Designing a minibinder against the VapC ribonuclease

The target was the ribonuclease VapC from Leifsonia: MRAVVDTNVLITGLRAVPPEITEIAVSSISYAELEQGLVNPDVAPTVLAERRLHLLEIRRTFGRGLPFDDTAADYFGRVVEAVHAAGRSPRGRIADLMIAATARAHDAVVITHNTADFAGLERIVRVLPA

The starting binder was: MDSPNFLRLDDYGSRKPLYFLLIIAILFKLYRRAEKNGKPLFDPSFIIKIIEKMSPEELKKYVEKVYDEDEGVDEETEDEFEDDYFGRRE

Structure prediction before any mutation:
Amino acid sequence: MRAVVDTNVLITGLRAVPPEITEIAVSSISYAELEQGLVNPDVAPTVLAERRLHLLEIRRTFGRGLPFDDTAADYFGRVVEAVHAAGRSPRGRIADLMIAATARAHDAVVITHNTADFAGLERIVRVLPA
Amino acid sequence: MDSPNFLRLDDYGSRKPLYFLLIIAILFKLYRRAEKNGKPLFDPSFIIKIIEKMSPEELKKYVEKVYDEDEGVDEETEDEFEDDYFGRRE
Repeated sequence: MRAVVDTNVLITGLRAVPPEITEIAVSSISYAELEQGLVNPDVAPTVLAERRLHLLEIRRTFGRGLPFDDTAADYFGRVVEAVHAAGRSPRGRIADLMIAATARAHDAVVITHNTADFAGLERIVRVLPA
Repeated sequence: MDSPNFLRLDDYGSRKPLYFLLIIAILFKLYRRAEKNGKPLFDPSFIIKIIEKMSPEELKKYVEKVYDEDEGVDEETEDEFEDDYFGRRE
């Protein structure tokens, strides 16, 4: 089984991997979010240095992220539709929804610390707790 | 320039990078906590160099120790960490 981790799992740590997961990847969207954290002007320089070291090790581990390509974009439309159908707003969680669409494009599950962030997407992508 | 985008987890040795990353994430969290309390610990880059040389078995044992020390981290702390990482949203 393939999995894609969400960004928060990368930041806080992947504590357990379900035994059925044999392949794991990072989305380029997660890399974009991590890069955003390196340029935050409100963050102390020592913290930025730690984030840079952490991101370097994440990139060493996973290599290139899964691109948000046209296939993922097509699934993203279905993901947003499912969020609306569940009575929820996609606002404030666009990156998570793009990651979910990317995972679906690769027949991968999403691993997250907070499965509630993906509620309503059960028909499109499987979500597993970290 | 086609490289695999998926890390394979087929054997015990292939999981070493995941244990390494987990230790790094927890150490940075603990270092942030100690700094907030005015008790800065070691330079995280030095510790990373030490654990990088460990075998997968040694790393697994250290994950258990470091994870036990991180026991009790709540969602409030995790949310605060996430906000600090991405900055304030408008």

Every structure and binding outcome here came from a prediction model, and none was measured.

1. We began with Y31K+F86K. Binder Y31 rested against target E50, and F86 against target T7, I11 and E33. The substitutions enhanced predicted affinity, giving us a new parent sequence, the best design so far. K31 formed a salt bridge with E50, while K86 kept the same neighbors. Lysine probably suited both spots, pairing a long nonpolar stem with a positive tip near a glutamate.

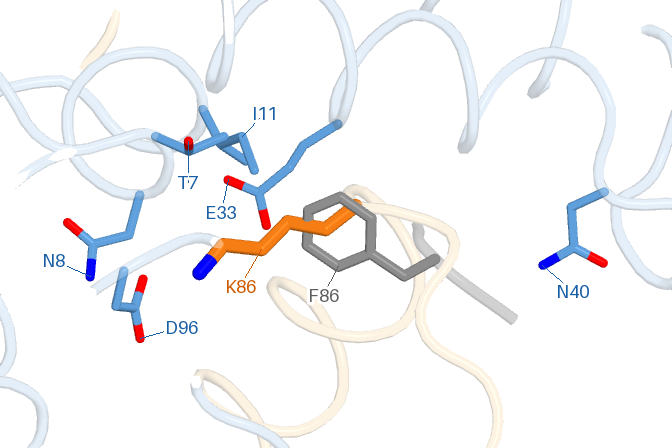
F86K near target T7, I11 and E33, with the old side chain gray, the new one orange and target residues blue. In every panel, a dashed line is a polar contact in that particular model; only those that persist from model to model count as bonds in the text.

2. Next came L7I+R88Q. L7 touched target F62 and made a backbone hydrogen bond with target I24; R88 formed a salt bridge with target E33. The model had this binder binding about equally well, so we kept the parent sequence. Isoleucine preserved both of leucine's contacts, while Q88 gave up the bridge, apparently at little cost.

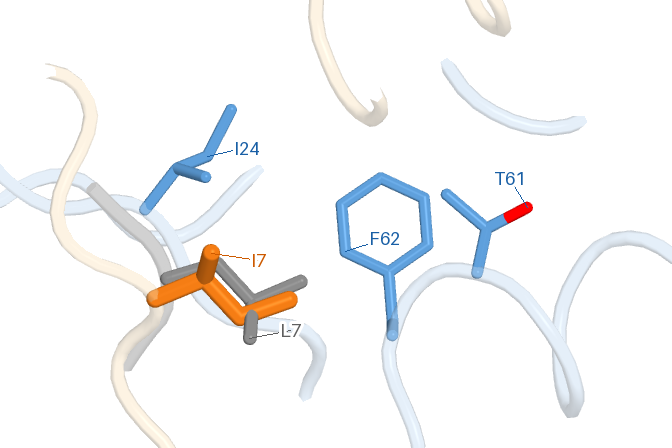
L7I beside target I24, T61 and F62.

3. This step made N5Y+L22N+T77D+D84E. N5 contacted target G65 and L66, L22 touched target R15, D84 paired with target R51, and T77 had no steady partner. The mutations stabilized the modelled complex and were carried forward. Y5 spread along the target loop from R64 to P67, N22 hydrogen-bonded to the backbone of target L14, and E84 kept its bridge while reaching target V43. D77 remained out of contact. Any of the added contacts could have helped.

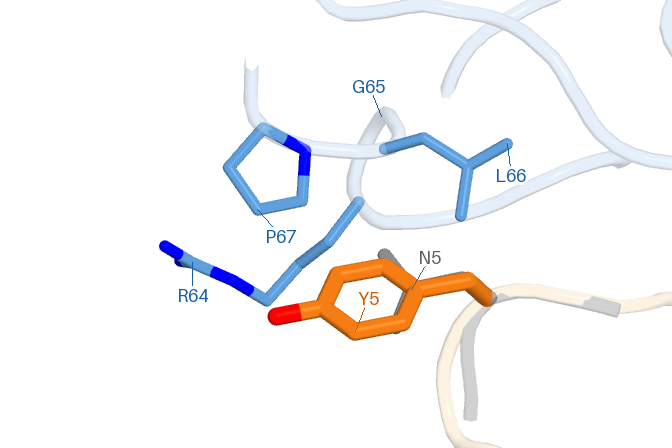
N5Y along target R64, G65, L66 and P67.

4. We then tried E64Y+E78D. E64 formed a salt bridge with target R15, and E78 leaned on target T12. The pair was roughly neutral for predicted affinity and was set aside. Neither replacement held a steady contact, suggesting that the old ones were dispensable, although a new hydrogen bond from binder E82 to T12 may have compensated.

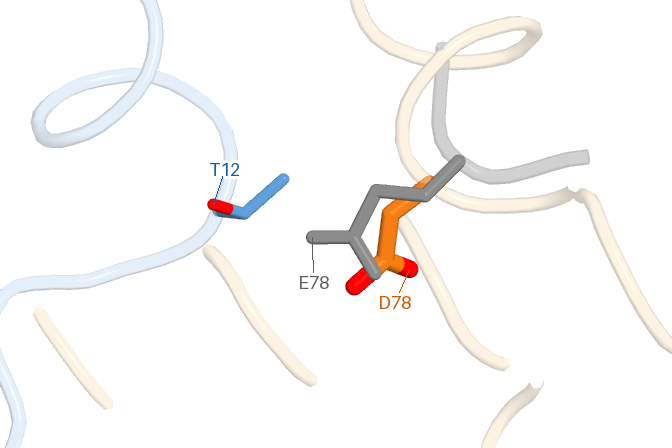
E78D near target T12.

5. Consider F28Y+Y85V. F28 lay against target E50 and H54; Y85 touched target I11, L34 and R51 and hydrogen-bonded to H54. The binder was predicted to bind worse than the parent sequence. Its pose shifted, with Y28 now on target L53 and H54, and V85 on target T7 and I11. Valine was probably too short to span the tyrosine's site, though Y28 may have shared the blame.

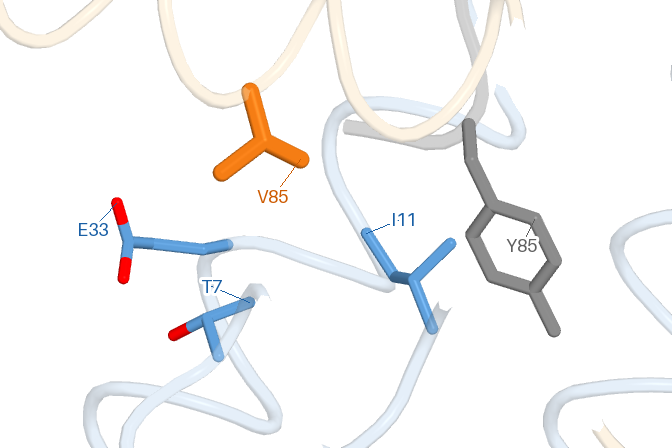
Y85V near target T7, I11 and E33, with the old binder laid onto the new pose.

6. The mutations here were L9Y+N22D. L9 touched target T22 and I24 and paired with the T22 backbone, while N22 bonded to the backbone of target L14. The modelled complex was strongly destabilized. No reliable pose emerged, so we had no contacts to interpret. Tyrosine may have been too bulky, or aspartate, whose side chain cannot donate a hydrogen bond, may have been a poor substitute for asparagine.

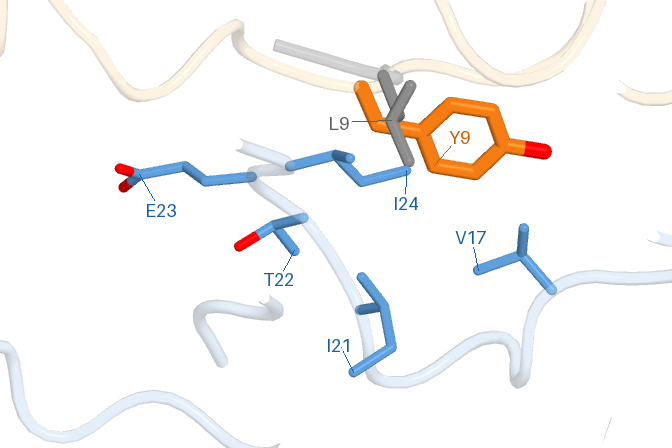
L9Y with target V17, T22 and I24.

7. We turned to Y5N+L18F+E64R+Y67L. Y5 covered target R64 to P67, L18 grazed target V17, T61 and F62, E64 paired with target R15, and Y67 bonded to the target backbone from G13 to R15. Predicted affinity fell, and the parent sequence stayed. F18 reached target L14 and V17, but N5 retained only L66, R64 of the binder lost the bridge, and L67 made no hydrogen bonds. Removing the tyrosines plausibly outweighed any gain.

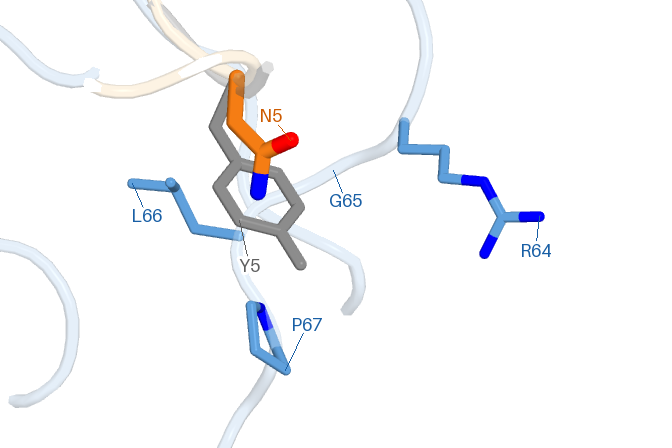
Y5N beside target R64, G65, L66 and P67.

8. In L7H+N22K, L7 had been contacting target I24 and F62, and N22 target L14. The binder was expected to bind far worse. H7 added a hydrogen bond to the F62 backbone, and K22 switched its bond to the backbone of target T12. Meanwhile, binder K29, E64 and Y67 each lost a contact. The long lysine may have disturbed them, but the contacts did not clearly explain so large a drop.

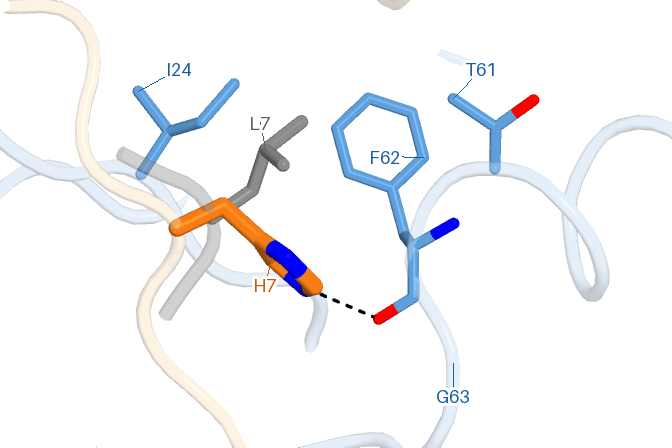
L7H beside target I24, T61 and F62.

9. Next was L7A+E84S. L7 sat against target F62, and E84 touched target V43 and paired with R51. This destabilized the predicted complex. A7 kept its backbone bond and still reached F62, while S84 held R51 through hydrogen bonds alone. A smaller nonpolar surface or the missing charge pair could account for the loss.

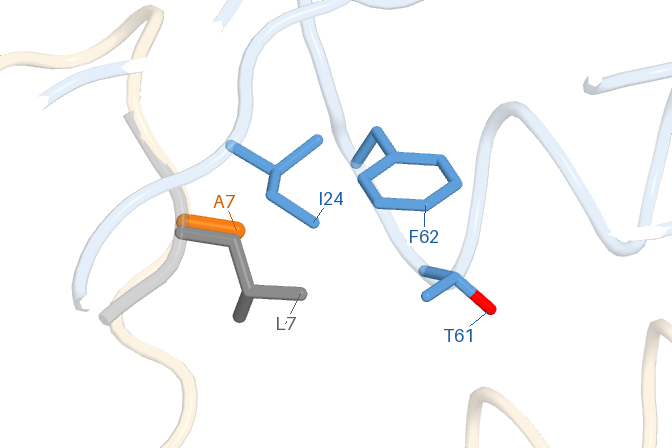
L7A beside target I24, T61 and F62.

10. We then made A25W+F81Y. A25 faced target T12, and F81 covered target I11 and T12. The substitutions sharply reduced predicted affinity. W25 contacted I11, T12 and target H54, and Y81 traded T12 for target R51, but binder F20, I24 and K29 each lost a contact. Tryptophan probably crowded a space suited to alanine, although its effect was not isolated.

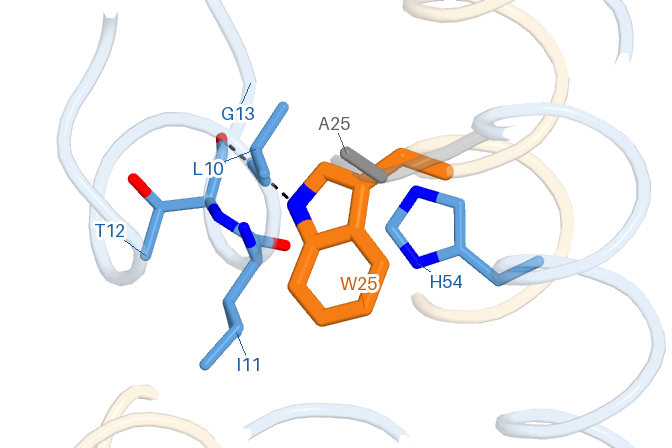
A25W among target I11, T12 and H54.

11. This step combined P17M+E82I. P17 only brushed target T61; E82 touched target N8 and T12 and hydrogen-bonded to N8. The binder was predicted to bind better and became the parent sequence. M17 settled onto T61, I82 added target I11 to its neighbors, and binder K86 gained a salt bridge with target E33. Extra nonpolar contact seemed to repay the lost hydrogen bond.

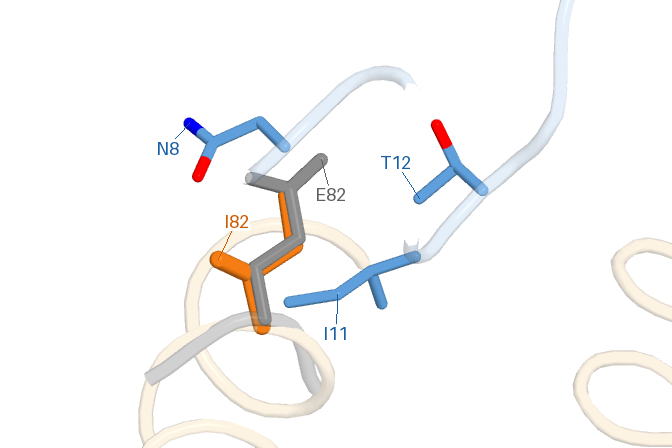
E82I against target N8, I11 and T12.

12. Now take P4E+L18F. P4 had no steady partner, and L18 made only glancing contact with target V17, I24, T61 and F62. The pair stabilized the modelled complex and was kept. E4 formed a salt bridge with target R64, F18 sat against V17, I24 and F62, and binder D2 engaged target R2 and H106. The ring likely filled this hydrophobic patch better, suggesting that the loss in step 7 came from the accompanying mutations.

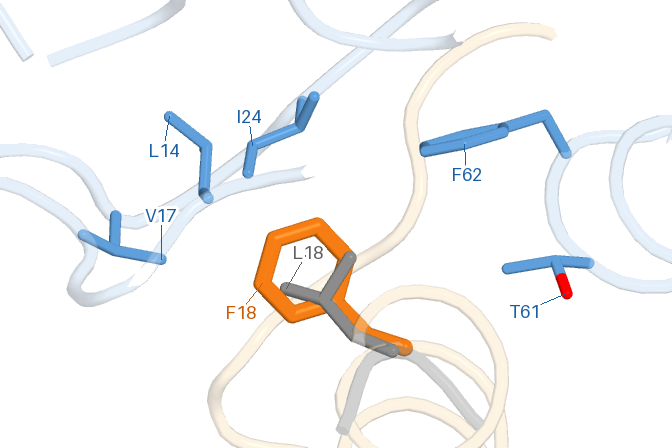
L18F among target V17, I24 and F62.

13. We tried L9M+F18M+F81E+R89M. L9 touched target V17, T22 and I24; F18 touched V17, I24 and F62; F81 covered target I11 and T12; and R89 paired with target D42. Predicted affinity dropped, leaving the parent sequence in place. M9 preserved its contacts, but M18 kept only F62, E81 merely grazed target R51, and M89 lost the bridge. Losing both aromatic rings was a plausible cause.

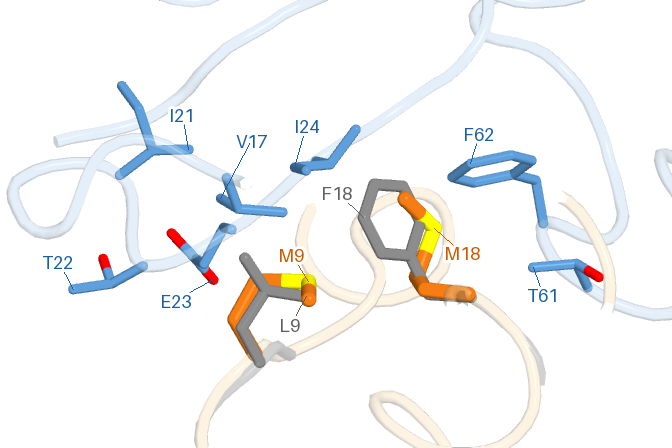
L9M+F18M near target V17, T22, I24 and F62.

14. Then came F81Y+Y85V. F81 lay on target I11 and T12, and Y85 spanned target I11, L34, R51 and H54. The model had the binder binding worse. Y81 again exchanged T12 for R51, while V85 left all of the tyrosine's partners for target E33 and Q36. As in step 5, valine appeared unable to fill the site.

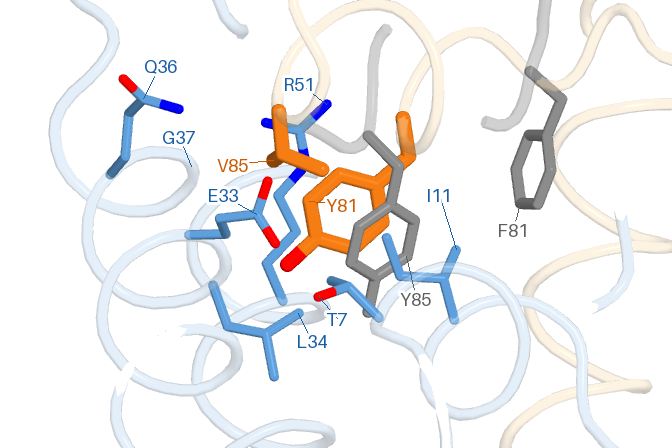
Y85V+F81Y near target I11, E33, L34 and R51, with the old binder laid onto the new pose.

15. The next set was F20L+F28A+K31S+E64R. F20 touched target E57, F28 touched target E50 and H54, K31 paired with E50, and E64 barely reached target R15. The predicted complex was destabilized. L20, A28 and S31 all lost steady contact with the target helix, and the new arginine sat close to R15. Both shorter side chains and charge repulsion may have contributed.

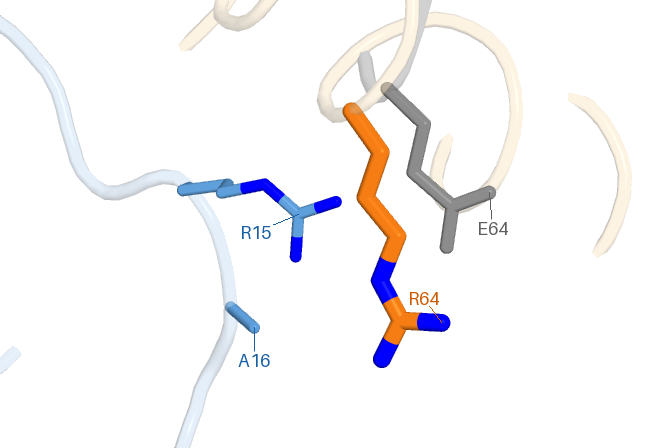
E64R beside target R15.

16. We also made L9S+N22I+E35I+Y85T. L9 touched target V17, T22 and I24, N22 bonded to target L14, E35 skimmed target V47, and Y85 spanned target I11, L34, R51 and H54. Predicted affinity fell steeply. The pose shifted: S9 retained only T22, I22 lost the hydrogen bond, T85 lost R51 and H54, and I35 met target E50. Several anchors were probably weakened at once.

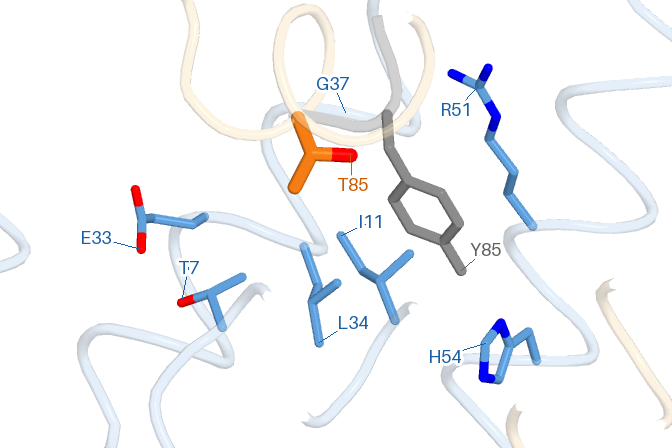
Y85T near target I11, E33, L34, R51 and H54.

The best design was therefore the one from step 12, carrying the mutations of steps 1, 3, 11 and 12. It was predicted to bind far better than the start, with a confidently modelled interface: MDSEYFLRLDDYGSRKMFYFLNIIAILFKLKRRAEKNGKPLFDPSFIIKIIEKMSPEELKKYVEKVYDEDEGVDEEDEDEFIDEYKGRRE

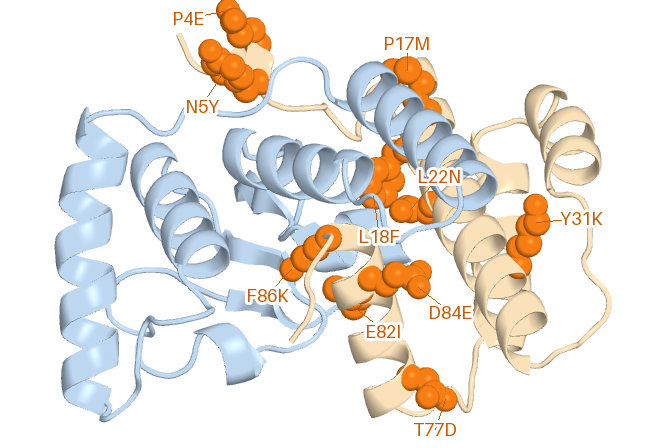
The final complex, with the target pale blue, the binder pale orange and side chains that differ from the start shown as orange spheres.

So what did this target want? Mutations always came in groups, so each position's role was inferred. The predictions favored backbone pairing of binder positions 7 and 9 with target I24 and T22, with leucine or isoleucine at 7 and leucine at 9. Nearby, they favored aromatics: Y5 on the target loop from R64 to P67, the unchanged F6 against target I24 and L66, and F18 on target V17, I24 and F62.

Around target I11 and T12, they favored a small residue at binder position 25, phenylalanine at 81, isoleucine at 82 and tyrosine at 85, with N22 and Y67 bonding to the adjacent target backbone. Binder M17, F20, L21 and F28 covered the target helix from E50 to F62. Complementary charges completed the interface: binder E4, K31, E84 and K86 met target R64, E50, R51 and E33, respectively.

The predictions argued against shrinking binder Y85, enlarging A25, changing F81, replacing N22 with aspartate, lysine or isoleucine, and placing an arginine beside target R15.